Designing a minibinder for a YlxR family protein

An arginine on a loop of the target, a YlxR family protein from Leptolyngbyales, sits among aspartates from the starting design, a helical minibinder of 91 residues. Every structure and outcome here is computed, with no measured affinity behind it.

Target sequence: MKPNLRCCVSCRKIADKEDFWRIVRVYSTRTVQLDHGMGRSAYLCPTAACLQAAQKKNRLARALRVTVPETLYQVLWQRLAEDSASPRTPDPDATFPSSQASPPVQGLG

Starting binder: SRMAELLRRLFDLYERGEGEEAYERVLADYSEDELEELYWRLVSDEPSDDPEFDEIMDMMSSPMVDRFQLEIYRYLKRKRRERRRGGGRPQ

Backbone model:
């Protein structure tokens, strides 16, 4: 048991948080963004298998209890394509507010 | 719940900028099993059936998760070391 461990929402791998992408539902706005922010978070291996599984099974939306915009998935796929051709760190400036058609979190008692 | 109580106390400590000694005092009120349970909930961050616990998790940041994991880790490591030395009281 070590500090800084997180768990992938797709494959359940436990590793240092730096091994994952962090997807954040910002507490004050309920918008979804990558890498930074204060709020409930989901962690995802930066692999095609885990991203595909998360997208297909709606795992990010279930973990975060909000709709995840398609543009967020497009950025993550783009990061994977760039990493294959020319590996580098993810862009920390990527921010994707959940501004369009974000359903309210319903069904909590 | 006791998990929501523990998490809220740690959250409050972090918000006040408290040091390791304050965390240790809070953690001492809970069993090792309870502390391990919170630690693993912080790792996986799964939605729970406890709305008070989830409300606090909705406000968490990555540094908060790190700090709480670190303080739990340090506390349990120390307690485990103390048992190996035979410093605990036998039943």
């Amino acid at each position: 048991m070590k500090p800084n461990l997180r768990c992938c929402v797709s494959c359940r791998k436990i590793a240092d948080k730096e091994d994952f992408w962090r997807i954040v539902r910002v507490y004050s706005t309920r918008t979804v963004q990558l890498d930074h922010g204060m709020g409930r978070s989901a962690y995802l291996c930066p692999t095609a298998a885990c991203l595909q599984a998360a997208q297909k099974k709606n795992r990010l939306a279930r973990a975060l209890r909000v709709t995840v915009p398609e543009t967020l998935y497009q950025v993550l796929w783009q990061r994977l394509a760039e990493d294959s051709a020319s590996p580098r760190t993810p862009d920390p400036d990527a921010t994707f507010p959940s501004s369009q058609a974000s359903p309210p979190v319903q069904g909590l008692g | 719940s006791r998990m929501a109580e523990l998490l809220r106390r740690l959250f409050d400590l972090y918000e006040r900028g408290e040091g390791e000694e304050a965390y240790e005092r809070v953690l001492a009120d809970y069993s090792e099993d309870e502390l391990e349970e919170l630690y693993w909930r912080l790792v996986s961050d799964e939605p729970s059936d406890d709305p008070e616990f989830d409300e606090i998790m909705d406000m968490m940041s990555s540094p908060m998760v790190d700090r709480f994991q670190l303080e739990i880790y340090r506390y349990l490591k120390r307690k485990r070391r103390e048992r190996r030395r035979g410093g605990g009281r036998p039943q």

That arginine is Arg40, and the site also holds the basic residues Arg6, Arg12, Lys17, Arg22, Arg25 and Arg65. Mutations are always in the binder. Each variant is built from, and compared with, the best design so far, called the incumbent.

Asp54, in binder helix 4, forms salt bridges with target Arg40 and Arg65. What does p.Asp54Tyr do?

Prediction: The variant is expected to be a weaker binder and is set aside. Tyrosine lies against the same arginines and hydrogen bonds with them, to Arg40 through its backbone, but these neutral contacts probably cannot replace charge pairing.

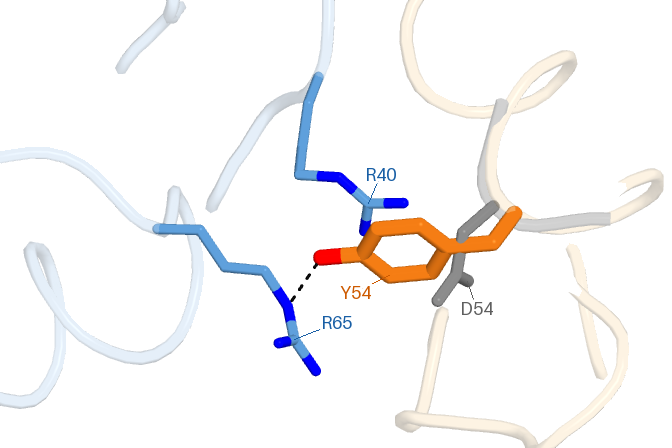
Binder mutation p.Asp54Tyr, with the old side chain gray, the new one orange, and target Arg40 and Arg65 blue. The close-ups each come from a single predicted structure, whose polar contacts are dashed; some don't hold up in repeat predictions, and the text doesn't count them.

Binder Met60, in a loop, shares a backbone hydrogen bond with target Gly39. Ser62, in helix 5, hydrogen bonds to target Arg6 and Lys17 and touches Arg22. How do p.Met60Val and p.Ser62Pro fare together?

Prediction: The pair is predicted to diminish binding, so the incumbent stays. Valine only grazes the target, and proline keeps just the Arg22 contact. Both residues restrict the backbone, which may explain the missing hydrogen bonds.

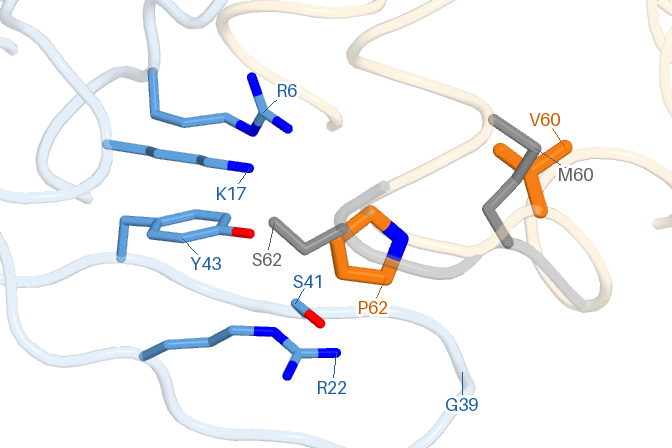
Mutations p.Ser62Pro and p.Met60Val with target Arg6, Lys17, Arg22 and Gly39.

Val43, in binder helix 3, nestles against target Leu5, Arg6 and Ile14 and pairs its backbone with Cys7. Met57, in helix 4, brushes target Gly39 and Arg40. What follows from p.Val43Tyr with p.Met57Arg?

Prediction: A far weaker binder is expected, and neither mutation is kept. The variant cannot be placed reliably on the target. Tyrosine may be too bulky, or the added arginine may repel target Arg40.

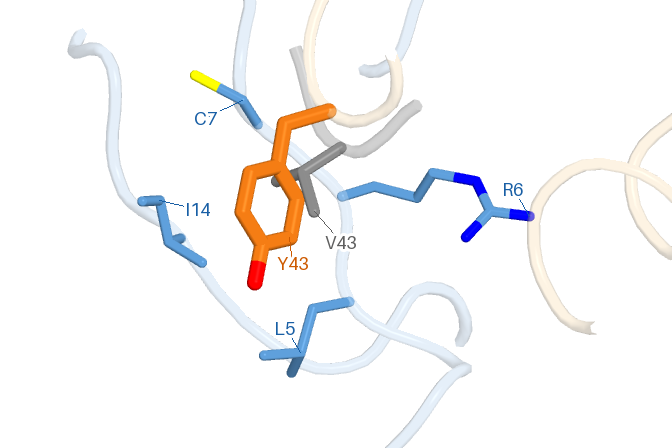
Mutation p.Val43Tyr with target Leu5, Arg6, Cys7 and Ile14.

Starting from those same contacts, what about p.Val43Leu with p.Met57Asp?

Prediction: These mutations are predicted to diminish binding and are dropped. Leucine touches the same neighbours as valine but loses the backbone bond to target Cys7. Asp57 pairs with target Arg40 while binder Asp45 and Asp54 let go of it, suggesting that the acids compete for one partner.

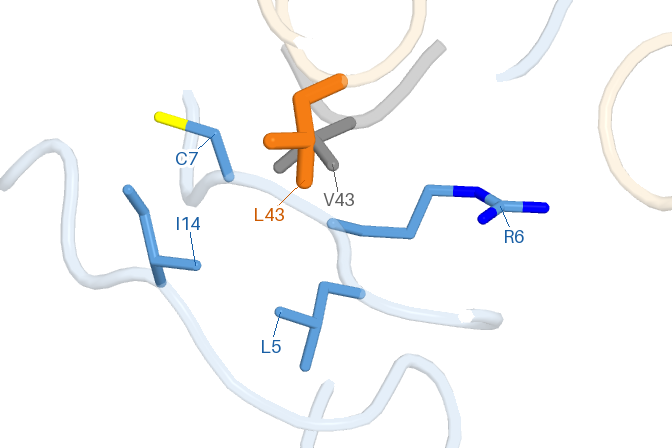
Mutation p.Val43Leu beside target Leu5, Arg6, Cys7 and Ile14.

Asp58, in binder helix 4, forms salt bridges with target Arg25 and Arg40, rests on Tyr27 and bonds backbone to backbone with Arg40. How does p.Asp58Glu compare?

Prediction: Glutamate is expected to make a weaker binder, and aspartate stays. Only the Arg25 bridge survives, and binder Met60 loses its bond to target Gly39. The charge is unchanged, so the extra length probably disturbs the fit against this target loop.

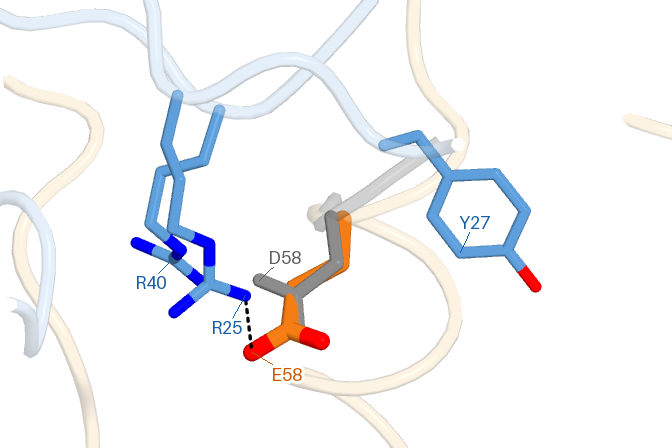
Mutation p.Asp58Glu with target Arg25, Tyr27 and Arg40.

Glu36, in binder helix 3, hardly reaches target Met1. What is the effect of p.Glu36Phe?

Prediction: Binding is predicted to stay about the same, and the incumbent remains. Phenylalanine finds no lasting partner, and binder Tyr73 loses touch with Met1. Position 36 appears peripheral.

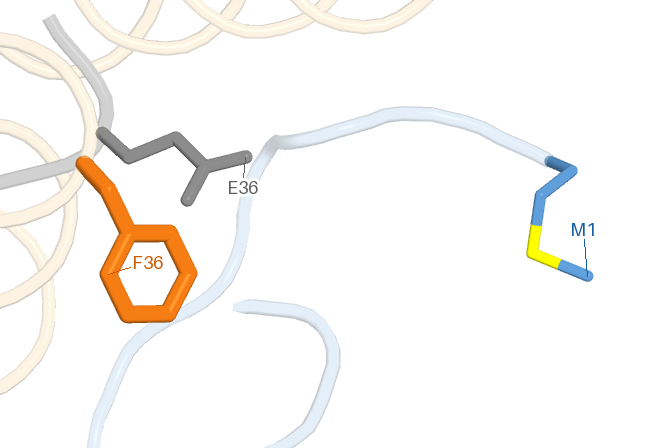
Mutation p.Glu36Phe with target Met1.

Binder Asp58 pairs with target Arg25 and Arg40, while binder Ser62 hydrogen bonds to target Arg6 and Lys17. What happens with p.Asp58Asn and p.Ser62Glu?

Prediction: Together they are predicted to boost binding, and the variant becomes the incumbent. Asn58 retains only a hydrogen bond to Arg40, but Glu62 forms salt bridges with target Lys17 and Arg22 and a hydrogen bond to target Tyr43. An acid in this basic patch plausibly outweighs the bridges lost, although neither mutation is tested alone.

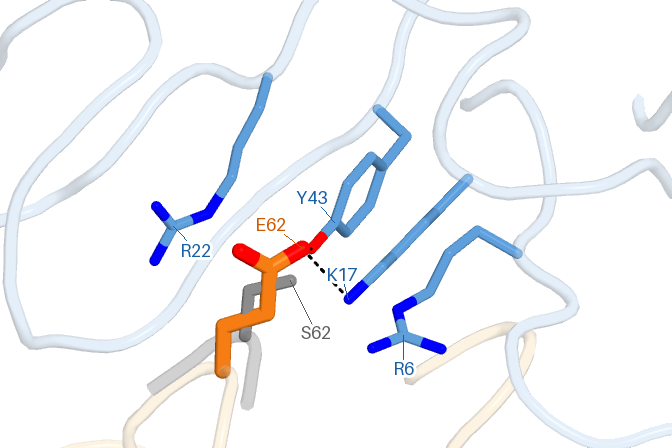
Mutation p.Ser62Glu with target Arg6, Lys17, Arg22 and Tyr43.

Binder Val43 now contacts target Leu5 and Arg6 and bonds to the Cys7 backbone, while binder Asn58 bonds to target Arg40. Where do p.Val43Ile and p.Asn58Tyr lead?

Prediction: The result is expected to be a weaker binder and is discarded. Isoleucine reaches target Ile14 but lacks the Cys7 bond. Tyrosine leans on target Arg40 and Arg65, and binder Asp54 loses its Arg40 bridge. Either larger side chain could be displacing polar contacts.

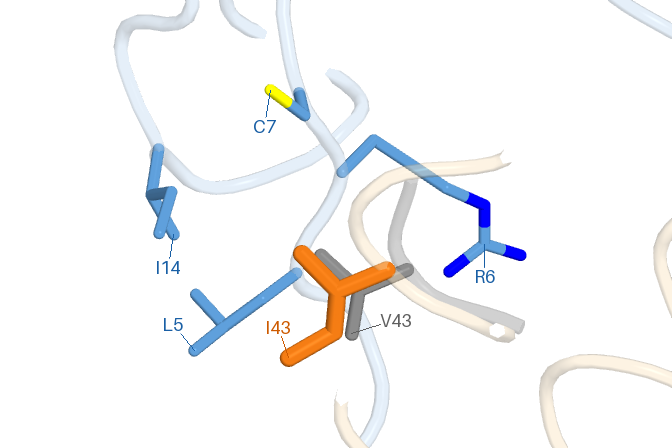
Mutation p.Val43Ile near target Leu5, Arg6, Cys7 and Ile14.

Asp45, in the binder loop after helix 3, forms a salt bridge with target Arg40. What does p.Asp45Gln bring?

Prediction: This mutation is predicted to boost binding and is carried forward. Glutamine hydrogen bonds through its backbone to Arg40 and through its side chain to the backbone of target Ser41. Binder Pro47 and Asn58 also gain contact with target Ala63 and Tyr27, respectively. With binder Asp54 already available to Arg40, a longer, neutral side chain may be more useful here than another acid.

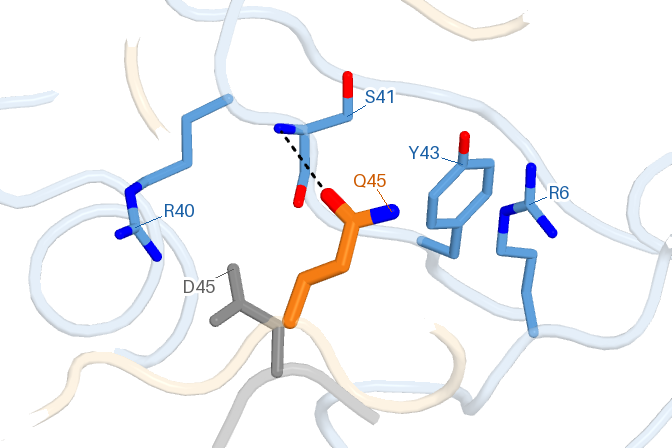
Mutation p.Asp45Gln with target Arg6, Arg40, Ser41 and Tyr43.

Binder Met57 skims target Arg40, and Asp66, in helix 5, forms salt bridges with target Arg6 and Lys17. How do p.Met57Asp and p.Asp66Glu perform?

Prediction: They are predicted to diminish binding sharply, leaving the incumbent in place. Asp57 pairs with Arg40, which loses its bond to binder Gln45. Glu66 keeps Lys17 and touches target Asn4 but gives up Arg6. Competition for Arg40, an overlong acid at 66, or both may be responsible.

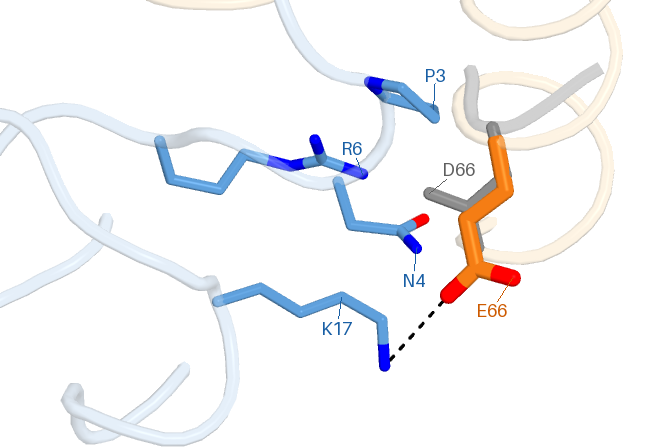
Mutation p.Asp66Glu with target Pro3, Asn4, Arg6 and Lys17.

Binder loop residue Glu46 now makes only glancing contact with target Arg12 and Arg40, while binder Glu62 engages target Lys17, Arg22 and Tyr43. What comes of p.Glu46Asp with p.Glu62Arg?

Prediction: The variant is expected to be a much weaker binder and is not kept. No dependable bound arrangement emerges. Repulsion between the new arginine and the basic patch is a likely cause, though the shorter acid at 46 may contribute.

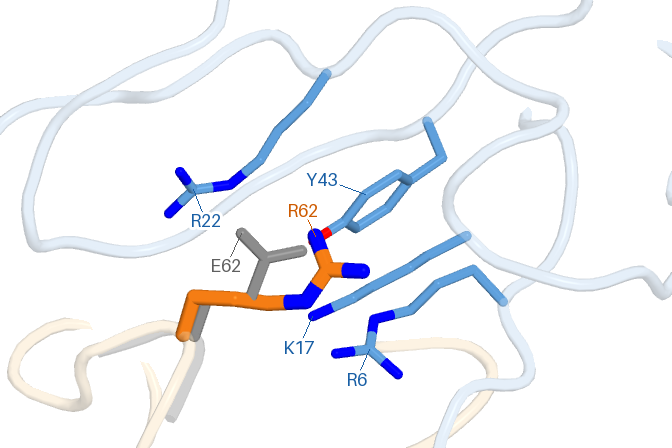
Mutation p.Glu62Arg, laid onto the earlier design's pose, with target Arg6, Lys17, Arg22 and Tyr43.

Ser44, in binder helix 3, scarcely meets target Cys7. Binder Asn58 hydrogen bonds to target Arg25 and Arg40 and touches Tyr27. What do p.Ser44Ile and p.Asn58Asp change?

Prediction: A stronger binder is expected, and both mutations enter the incumbent. Isoleucine settles against Cys7, while the restored aspartate regains its salt bridges with Arg25 and Arg40. Nonpolar contact and charge pairing could each help, but their shares cannot be separated.

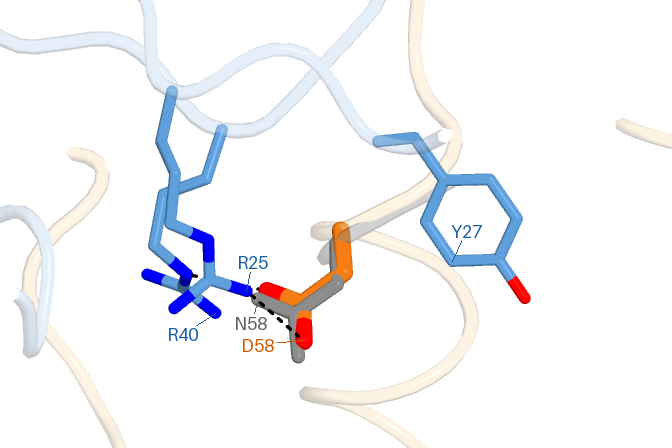
Mutation p.Asn58Asp with target Arg25, Tyr27 and Arg40.

Binder Glu36 has no stable partner on the target, and binder Ile44 touches target Cys7. What results from p.Glu36Arg with p.Ile44Phe?

Prediction: Expected binding is essentially unchanged, so neither is adopted. Arginine just brushes target Met1, and phenylalanine spreads across target Cys7, Arg12 and Ile14. The contacts do not explain why this wider footprint brings no gain.

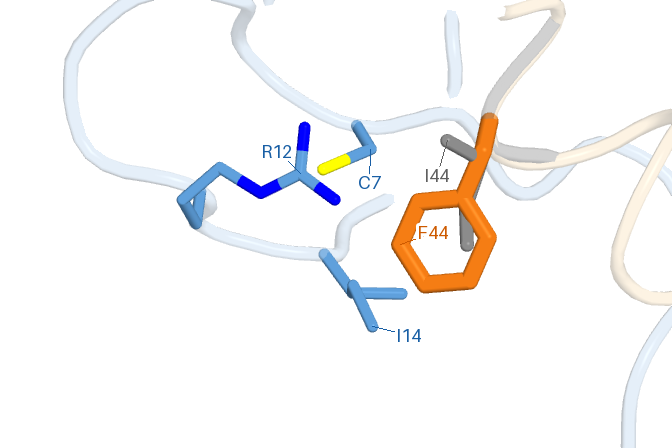
Mutation p.Ile44Phe with target Cys7, Arg12 and Ile14.

Binder loop residue Pro47 rests on target Ala63 and Arg65, and Val65, in binder helix 5, rests on target Arg6. How does p.Pro47Glu with p.Val65Ile turn out?

Prediction: The combination is predicted to diminish binding and is left behind. Glutamate gains a salt bridge with Arg65 but leaves Ala63, while isoleucine keeps the Arg6 contact. Proline's rigid ring may help shape the loop, though a cost from isoleucine cannot be excluded.

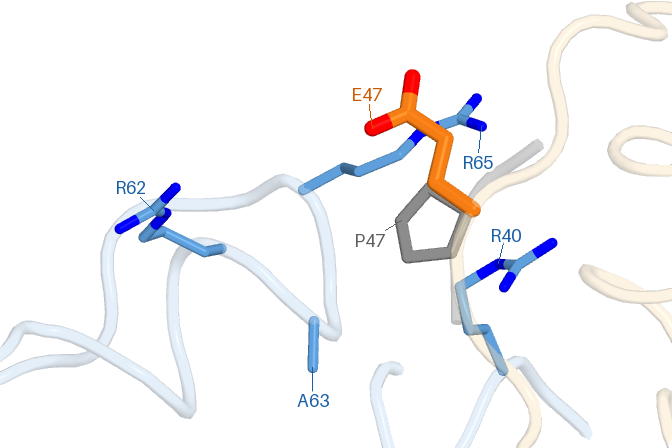
Mutation p.Pro47Glu with target Arg40, Arg62, Ala63 and Arg65.

Neither Ala4, in binder helix 1, nor Gly87, in the binder's tail, makes lasting contact with the target. What do p.Ala4Gly and p.Gly87Arg do?

Prediction: The variant is expected to bind about as well as the incumbent, which stays. The new residues likewise find no steady partners, presumably because they lie outside the interface.

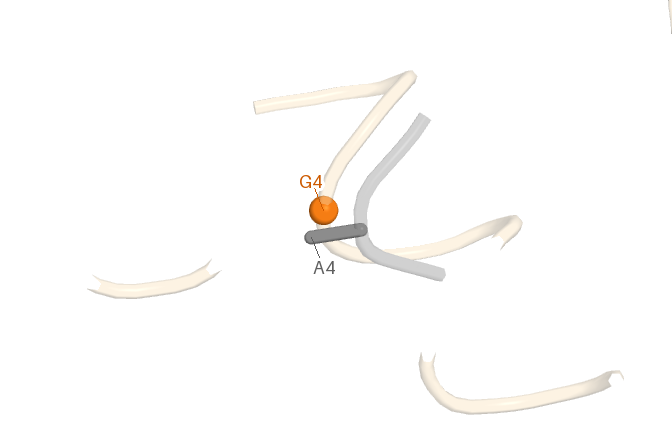
Mutation p.Ala4Gly, with no target residue close enough to draw.

Binder Ile44 sits against target Cys7. What about p.Ile44Tyr alone?

Prediction: Predicted binding holds roughly level, and isoleucine is retained. Like phenylalanine, tyrosine covers target Cys7, Arg12 and Ile14, while binder Asp66 loses its packing against target Lys17. An aromatic ring seems tolerated here without adding much.

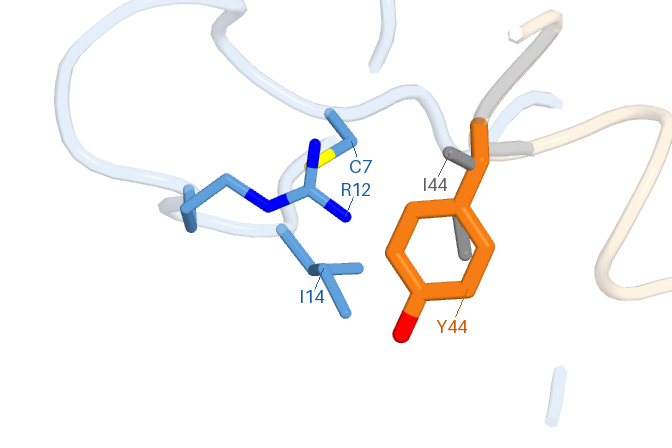
Mutation p.Ile44Tyr beside target Cys7, Arg12 and Ile14.

Tyr39, in binder helix 3, lies against target Met1 and Lys2 and hydrogen bonds to the Lys2 backbone. What follows from p.Tyr39Ser?

Prediction: Serine is predicted to boost binding, giving a new incumbent. It makes little contact itself, but target Met1 now meets binder Trp40 and Val43 and leaves binder Leu76. Removing the ring may let the target's first residue settle closer to helix 3.

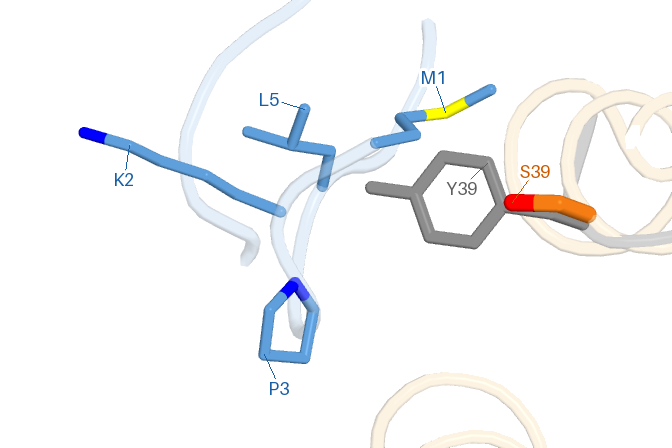
Mutation p.Tyr39Ser with target Met1, Lys2, Pro3 and Leu5.

Gln69, in binder helix 5, touches target Pro3 and hydrogen bonds to Arg6 and the backbone of Asn4 and Leu5. How does p.Gln69Tyr fare?

Prediction: Tyrosine is expected to make a far weaker binder, so glutamine stays. The ring lies along target Met1, Lys2 and Pro3 without those hydrogen bonds, and binder Tyr73 loses contact with Lys2 and Pro3. Glutamine's amide, both donor and acceptor, probably matches this stretch of backbone in a way the ring cannot.

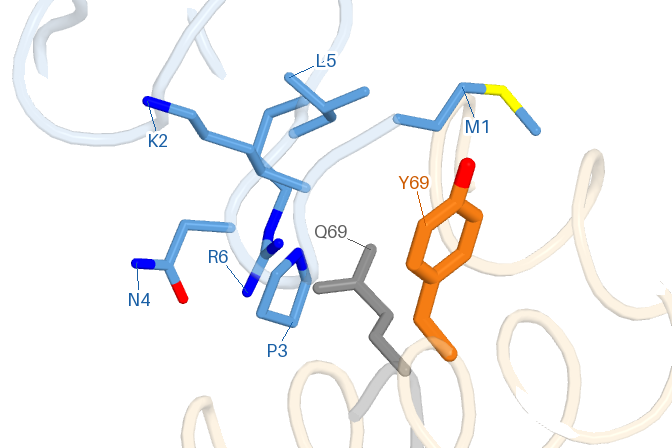
Mutation p.Gln69Tyr with target Met1, Lys2, Pro3, Asn4, Leu5 and Arg6.

The best design overall carries p.Tyr39Ser, p.Ser44Ile, p.Asp45Gln and p.Ser62Glu, with position 58 back at aspartate. Its interface is modelled with confidence, and it is expected to be a far stronger binder than the starting design.

Final binder: SRMAELLRRLFDLYERGEGEEAYERVLADYSEDELEELSWRLVIQEPSDDPEFDEIMDMMSEPMVDRFQLEIYRYLKRKRRERRRGGGRPQ

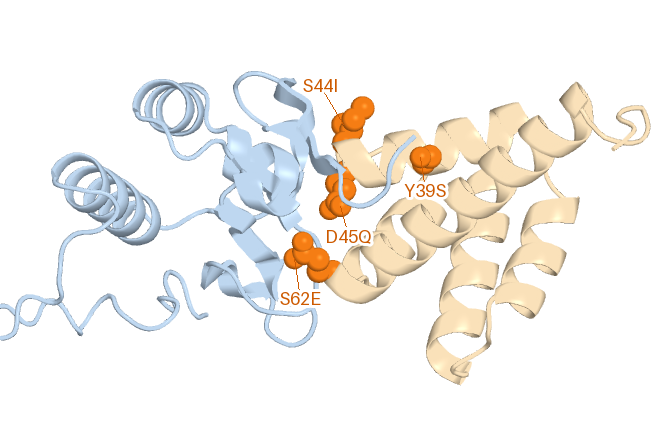
The whole final complex, with the target pale blue, the binder pale orange and the side chains that differ from the start as orange spheres.

For this target, the predictions favor acids of suitable length in particular places: binder Asp54 facing target Arg40 and Arg65, Asp58 facing Arg25 and Arg40, Glu62 facing Arg6, Lys17 and Arg22, and Asp66 facing Arg6 and Lys17. More negative charge is not always preferred, since neutral glutamine does better than aspartate at binder position 45.

They also favor hydrogen bonds to the target's backbone, from binder Val43 to target Cys7, Met60 to Gly39, and Gln69 to Asn4 and Leu5. Binder Trp40, Pro47 and Tyr73 supply packing around these, and a small serine is preferred to tyrosine at 39. Position 44 accepts isoleucine or an aromatic ring, while 4, 36 and 87 seem to matter little.

The predictions argue against tyrosine at binder positions 54 and 69 and glutamate at 58. With less certainty, because the mutations come in pairs, they also discourage side chains larger than valine at 43, a charge at 57, proline or arginine at 62, a longer acid at 66, and replacing Pro47 or Met60.